Fitting a helical minibinder to a UPF0237 protein

A phenylalanine sits just past a short, charged loop in the UPF0237 protein JOZ94_30920 from Hyphomicrobiales, offering its aromatic ring to a binder. It belongs to a site made mostly of strands, with a helical stretch alongside.

The target sequence is: MKSPRSPRPTRNTDPGPQPAAHPAPLSGRAIVTIIGSDRVGIIAGIANVIAEANVNILDISQSVIREFFTMIMMVDLSAASISFEALADNLARKGTNLGVKVEIQREEIFKAMHRI

The starting binder has 68 residues in three helices: MSREELIEALAEELLREFERAGGDPRRFHRVFRRLMEVVLEELGEEEAIEVFVEAFEEMWKRLRRRNQ

Modelled complex:
């Protein structure tokens, strides 16, 4: 009676400290957006931060309009060596050094806007 | 229209276009680029960059706060 086996607990696997990662690739993707004055080394600087985090770049779309640089990158976070928050902070600091604004958002935020 | 009012109006338009992009970042980037061209014609380069960066930051702030 002191440690009752409630009918609620099933005999399936204990959830443990880490449930299985999301099977969908969407939980592992993010969108990096860069905007600011065009200058030498923006792409290289941002790509280096991403590479140091062991993040793969899946796609890049960029434009230069007069003196403006804009870029969107799709990245795969599934093998990232740091947290999403740490990556976002590292990108923001690198952006400040380069004179551009860098944001990163999980791909799910895009899909959440489209829910039916 | 004051600078702050312009930033808020642009942030609202960016948020609307983000929602219309429906999870397609390339479509959003294309609309984003078009809006930037308009702002460049109205303000010139230095002011346009600052205004657009602030509006973009405001868009993300609102989006994260709502989260739906």
């Amino acid at each position: 009676m002191k440690s009752p086996r409630s009918p609620r607990p099933t005999r399936n696997t204990d959830p443990g400290p880490q449930p299985a990662a999301h099977p969908a690739p969407l939980s592992g993707r993010a969108i990096v957006t860069i905007i600011g004055s065009d200058r030498v080394g923006i792409i290289a600087g941002i790509a280096n931060v991403i590479a140091e985090a062991n993040v793969n770049i899946l796609d890049i779309s960029q434009s230069v309009i007069r003196e403006f640089f804009t870029m969107i990158m799709m990245v795969d976070l599934s093998a990232a060596s740091i947290s999403f928050e740490a990556l976002a902070d590292n990108l923001a600091r690198k952006g400040t050094n380069l004179g551009v604004k860098v944001e990163i958002q999980r791909e799910e935020i895009f899909k959440a806007m489209h829910r039916i | 229209m004051s600078r702050e009012e312009l930033i808020e109006a642009l942030a609202e338009e960016l948020l609307r276009e983000f929602e219309r992009a429906g999870g397609d970042p390339r479509r959003f980037h294309r609309v984003f680029r078009r809006l930037m061209e308009v702002v460049l014609e109205e303000l010139g380069e230095e002011e346009a960059i600052e205004v657009f960066v602030e509006a973009f930051e405001e868009m993300w702030k609102r989006l994260r706060r709502r989260n739906q």

All structures and changes in binding described here come from computer prediction, and none has been measured. Each candidate adds mutations to the running best and is compared with it. Mutations carry forward only when their candidate becomes the running best.

Problem: What happens when binder Pro25, in the second helix, and Val53, in the third, both mutate to Ile?

Solution: Predicted affinity is much higher, and this becomes the running best. Pro25 touches only target Ile31, whereas Ile25 also reaches Asp59, Ile60, Ile72, Met73 and Met74. Ile53 keeps the valine's partners, target Ile35 and Lys101. Filling the largely hydrophobic patch around position 25 is a plausible explanation, although neither mutation is tested alone.

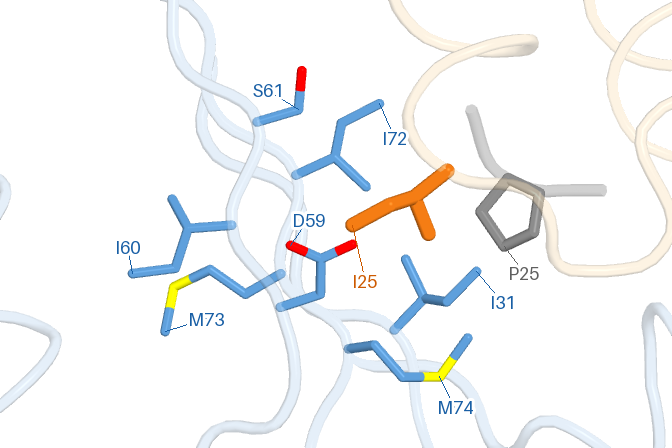
Pro25 to Ile is shown with the old side chain gray, the new one orange, and target residues, including Ile31, Ile72 and Met74, blue. The close-ups each come from a single predicted structure, whose polar contacts are dashed; only those that persist from model to model count as bonds in the text.

Problem: How does the binder respond to Glu37 to Asn, in the second helix, with Ile53 to Leu?

Solution: Predicted affinity is lower. Glu37 rests against target Ile65, which the shorter Asn only grazes. Leu53 still meets target Ile35 and Lys101. The cost may come from reduced cover of Ile65 or from leucine's different branching.

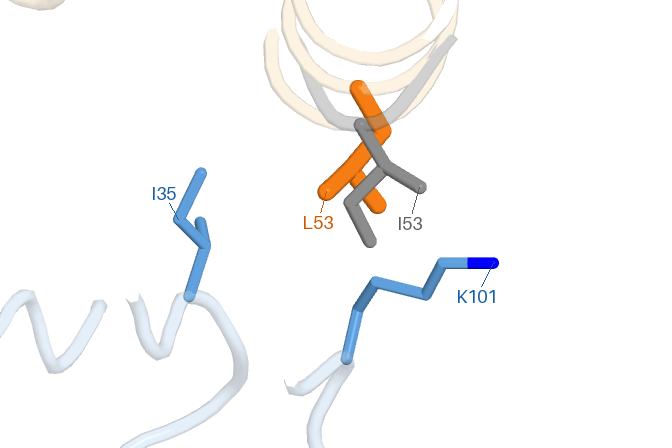
Ile53 to Leu appears beside target Ile35 and Lys101.

Problem: What does Phe56 to Met do on its own in the binder's third helix?

Solution: It gives much higher predicted affinity and joins the running best. Both side chains lie against target Thr33 and Ile35, so the contacts alone do not explain the gain. Flexible methionine may settle onto these branched residues more easily than a rigid ring does.

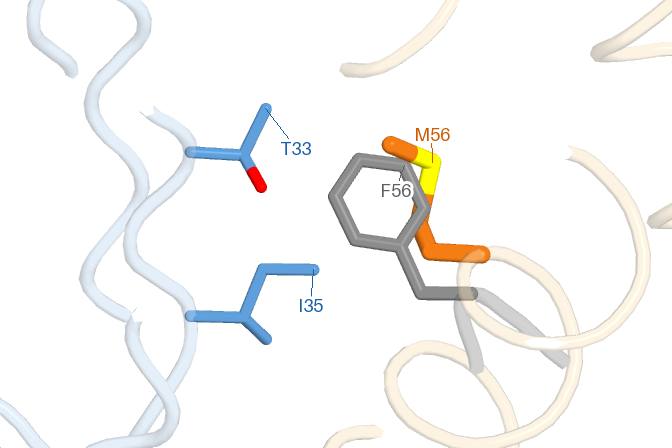
Phe56 to Met is drawn with target Thr33 and Ile35.

Problem: What follows from Ile53 to Asp, Met56 to Thr and Leu63 to Val, all along that helix?

Solution: This candidate has far lower predicted affinity. Asp53 keeps target Lys101 but loses Ile35, and Thr56 only skims target Thr33 and Ile35. Val63 gives up the leucine's faint contact with target Ile109, Phe110 and Met113. Each mutation removes nonpolar surface, which probably loosens the helix's fit, and a charge beside Ile35 may add to the cost.

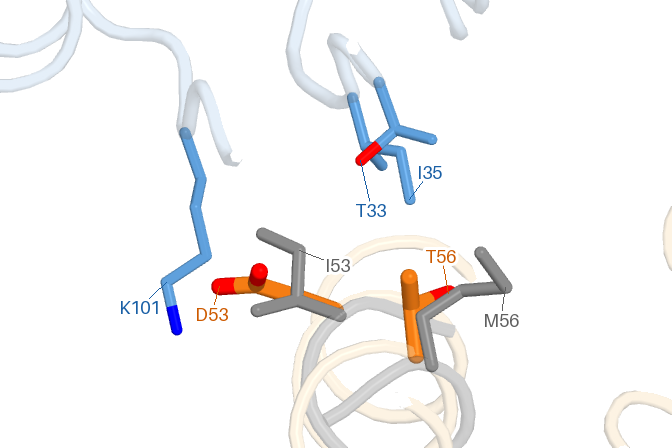
Ile53 to Asp and Met56 to Thr appear with target Thr33, Ile35 and Lys101.

Problem: How do binder Met36 to Tyr, Ile49 to Val and Met56 to Gln fare together?

Solution: They leave predicted affinity much lower. In the second helix, Tyr36 retains target Ile65 and Phe68, the phenylalanine by the loop, but loses Thr70. In the third, Val49 keeps target Phe68 but no longer reaches Gly36 or Ser37. Gln56 preserves the methionine's contacts and adds a hydrogen bond to target Thr33, apparently too little to offset the lost packing or the cost of burying a polar group.

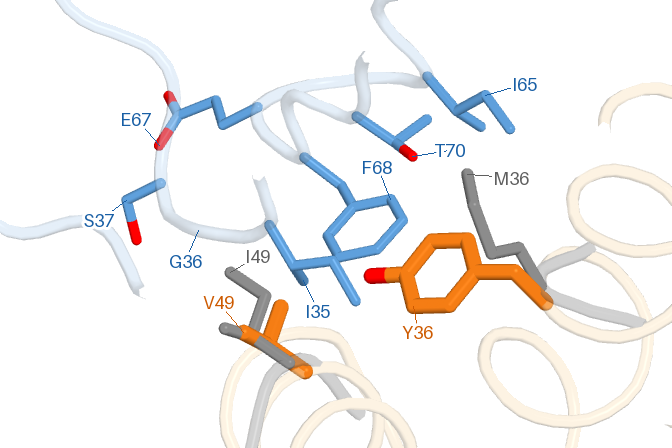
Ile49 to Val and Met36 to Tyr are shown near target Gly36, Ser37, Ile65, Phe68 and Thr70.

Problem: What is the effect of Met56 to Leu with Arg64 to Tyr, near the binder's end?

Solution: Predicted affinity comes out lower. Leu56 touches target Thr33 but misses Ile35. Tyr64 stays against target Ile109 without the arginine's hydrogen bond to Gln105. Either loss could matter, so the result cannot be assigned to leucine alone.

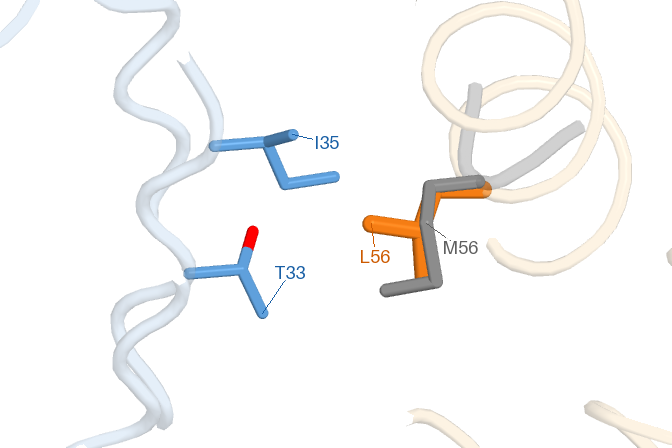
Met56 to Leu is seen next to target Thr33 and Ile35.

Problem: What comes of Phe28 to Val in the binder's second helix?

Solution: The mutation lowers predicted affinity, so Phe28 stays. Both residues contact target Ile72, but the small valine probably covers less of it, and branching next to the backbone tends to suit helices poorly. Elsewhere, binder Trp60 gains a hydrogen bond to target Thr33, while binder Arg64 loses its bond to target Gln105.

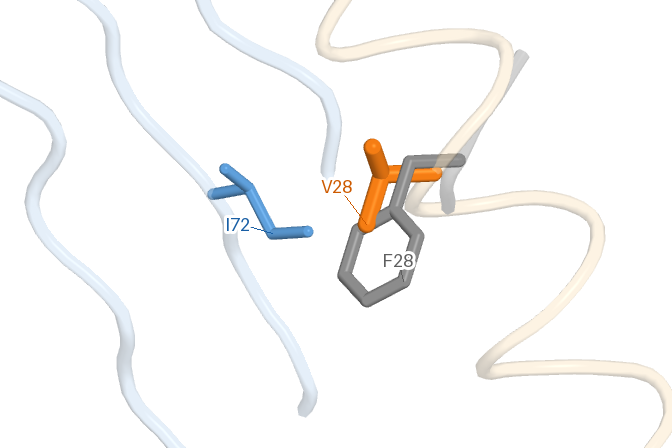
Phe28 to Val is pictured with target Ile72.

Problem: Where does Ile49 to Tyr, paired with Phe52 to Leu in the same helix, leave the binder?

Solution: Its predicted affinity is lower. Tyr49 keeps target Gly36 and Phe68 and exchanges Ser37 for Ile35. Phe52 leans on target Phe68, whereas Leu52 finds no lasting partner on the target. Losing that aromatic pairing may hurt, as may fitting a bulky tyrosine at position 49.

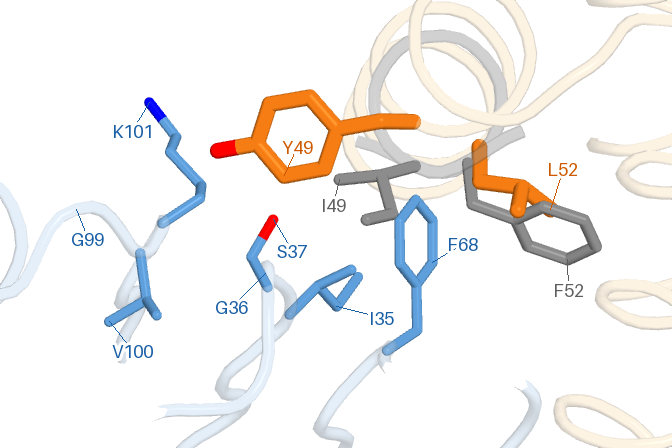
Ile49 to Tyr and Phe52 to Leu are drawn near target Ile35, Gly36, Ser37 and Phe68.

Problem: What results from Phe32 to Val in the binder's second helix and Asn67 to Ala in its third?

Solution: Predicted affinity is higher, and both mutations enter the running best. Phe32 lies on target Ile35 and Thr70, while Val32 merely brushes Thr70 and Ile72. Ala67 keeps the contact with target Ile109 but loses the asparagine's hydrogen bond to its backbone. These losses do not explain a gain. Removing the ring may let the helices resettle, since binder Phe52 shifts from target Phe68 to Ile35 and binder Trp60 now meets target Thr33.

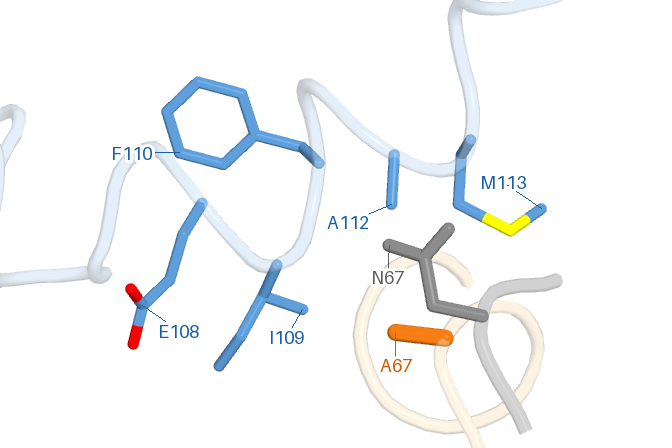
Asn67 to Ala appears with target Ile109, Phe110 and Met113.

Problem: How do Glu45 to Gln and Leu63 to Met, at opposite ends of the binder's third helix, compare with the running best?

Solution: Predicted affinity is about the same, and neither is kept. Gln45 stays on target Phe68 and removes a negative charge near target Glu67. Met63 sits more fully than leucine on target Ile109, Phe110 and Met113. Both changes look helpful chemically, so the contacts leave the result unexplained.

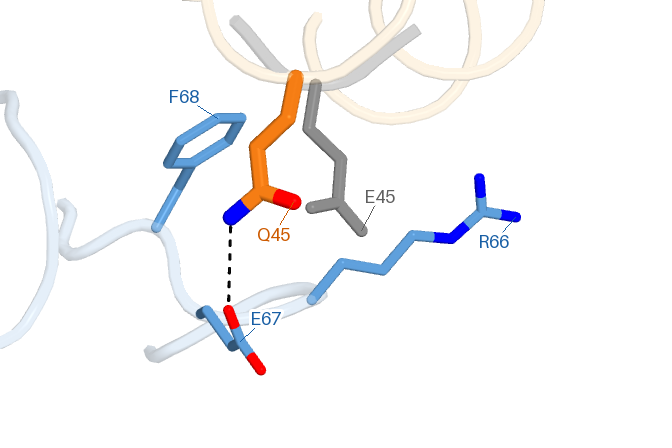
Glu45 to Gln is shown by target Arg66, Glu67 and Phe68.

Problem: What does Glu57 to Ser do in the middle of the binder's third helix?

Solution: It leaves predicted affinity essentially unchanged, and the running best stands. Glu57 forms a salt bridge with target Lys101 but also lies near the negative target Glu103. Serine gives up the bridge and hydrogen bonds to Glu103 instead. The lost attraction may be balanced by the new bond and the relief of repulsion.

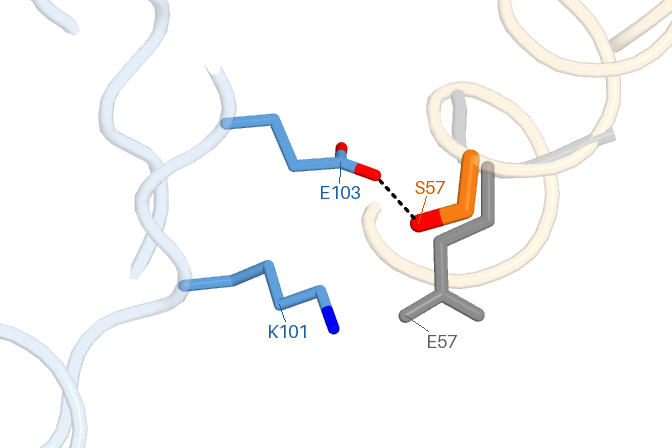
Glu57 to Ser is drawn with target Lys101 and Glu103.

Problem: What happens with His29 to Leu and Glu41 to Trp in the binder's second helix?

Solution: Predicted affinity is far lower. His29 hydrogen bonds to target Thr70 and to both the side chain and backbone of Ser61. Leucine touches the same neighbors but cannot make these bonds. Trp41 replaces a salt bridge to target Arg66 with a glancing contact. The mutations are not separated, but together they suggest that hydrophobic bulk cannot replace these polar pairings.

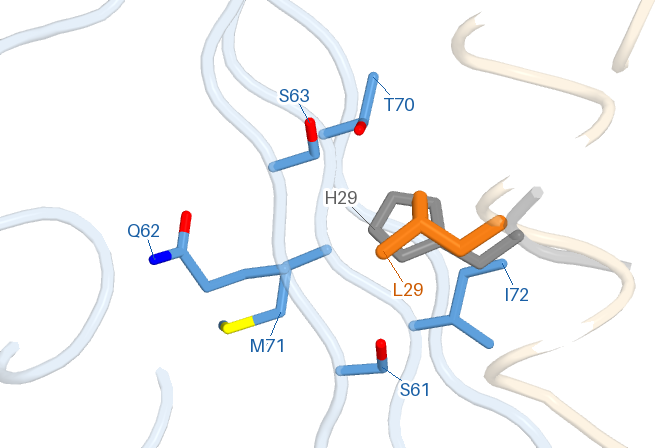
His29 to Leu is seen among target Ser61, Gln62, Ser63, Thr70 and Ile72.

Problem: How does a candidate combining binder Phe28 to Met, Met36 to Ala and Glu57 to Ser perform?

Solution: Higher predicted affinity makes it the running best. Met28 leaves target Ile72 for Ile31 and Phe110. Ala36 touches target Phe68 in place of Ile65, and nearby binder Leu40 gains contact with target Ile65 and a backbone hydrogen bond to Arg66. Ser57 again trades target Lys101 for Glu103. Because serine alone makes little difference, the gain probably involves methionine's reach at 28, the room left at 36, or both.

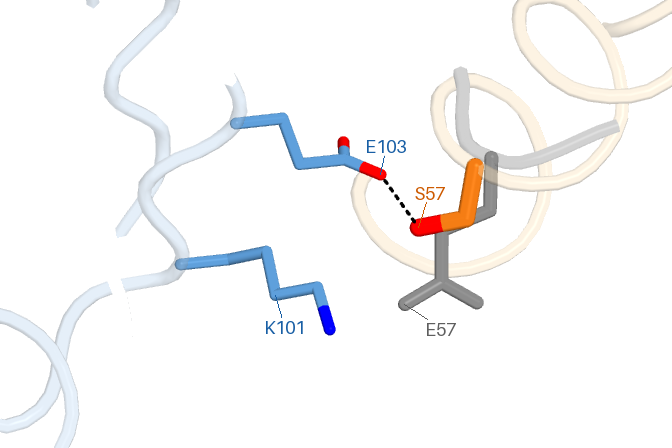
Glu57 to Ser appears alongside target Lys101 and Glu103.

Problem: What is the effect of binder Ile53 to Gln?

Solution: Predicted affinity holds roughly level, and Ile53 remains. Glutamine keeps the contacts with target Ile35 and Lys101 and adds a hydrogen bond to the Ile35 backbone. That bond may only repay the cost of taking an amide out of water.

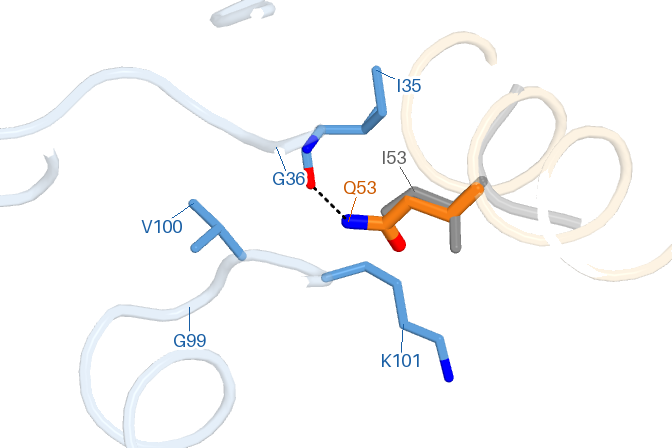
Ile53 to Gln is pictured near target Ile35, Gly36 and Lys101.

Problem: What do Arg26 to Met and Leu40 to Ile bring to the binder's second helix?

Solution: There is little change in predicted affinity, and neither carries forward. Met26 rests on target Ser61, giving up the arginine's salt bridge to Asp59 and hydrogen bond to the Ile60 backbone. Ile40 keeps target Ile65 and Phe68 but loses the backbone bond to Arg66. New contacts elsewhere may compensate, including a hydrogen bond from binder Glu45 to the backbone of target Glu67.

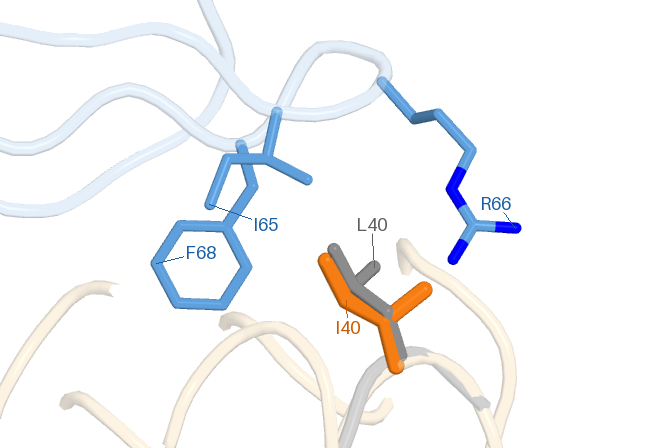
Leu40 to Ile is shown with target Ile65, Arg66 and Phe68.

Problem: How does the binder respond to Ser57 to Ile?

Solution: Predicted affinity is much the same, so Ser57 is retained. Isoleucine lies against target Lys101 and forfeits the hydrogen bond to Glu103. Charged, polar and nonpolar residues fare similarly here, which suggests a tolerant position.

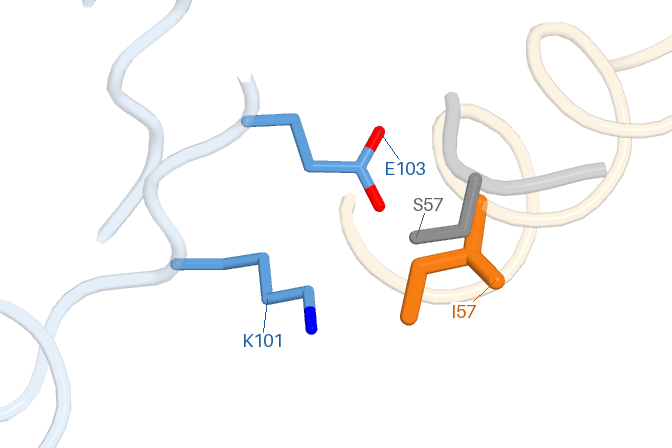
Ser57 to Ile is drawn beside target Lys101 and Glu103.

The best design overall has much higher predicted affinity than the start. It carries Pro25 to Ile, Phe28 to Met, Phe32 to Val, Met36 to Ala, Val53 to Ile, Phe56 to Met, Glu57 to Ser and Asn67 to Ala.

Its sequence is: MSREELIEALAEELLREFERAGGDIRRMHRVVRRLAEVVLEELGEEEAIEVFIEAMSEMWKRLRRRAQ

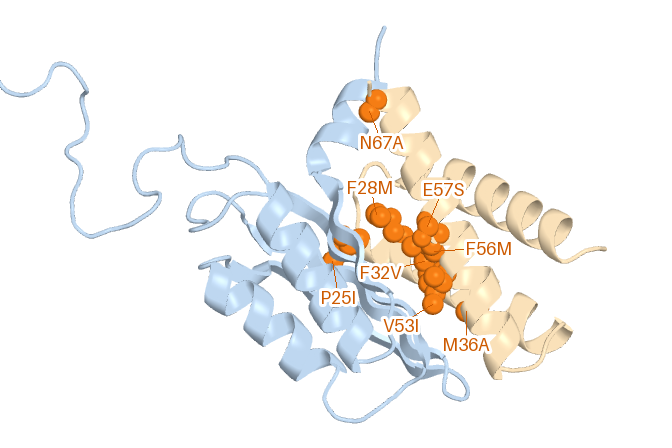
The whole complex shows the target in pale blue and the binder in pale orange, with side chains that differ from the start as orange spheres.

The predictions favor a binder that covers the target's strands with well-fitted hydrophobic side chains. The clearest single preference is Met56 over phenylalanine, beside target Thr33. Combined mutations support Ile25 on the target patch of Ile31, Ile72 and Met74, Met28 reaching toward target Phe110, and small residues at 32 and 36. Position 53 accepts Ile or Gln against target Ile35. In the best model, binder Leu40, Ile49 and Phe52 gather around target Phe68, while binder Trp60 and Leu63 meet target Ile109 and Phe110.

Among polar contacts, the predictions favor keeping binder His29 bonded to target Ser61 and Thr70, and possibly binder Arg64 to target Gln105. Positions 26, 45 and 57 appear more forgiving. The predictions argue against valine at 28 and, on evidence from combined mutations, against Thr or Gln at 56, Asp at 53, resizing Ile49, or making His29 purely hydrophobic.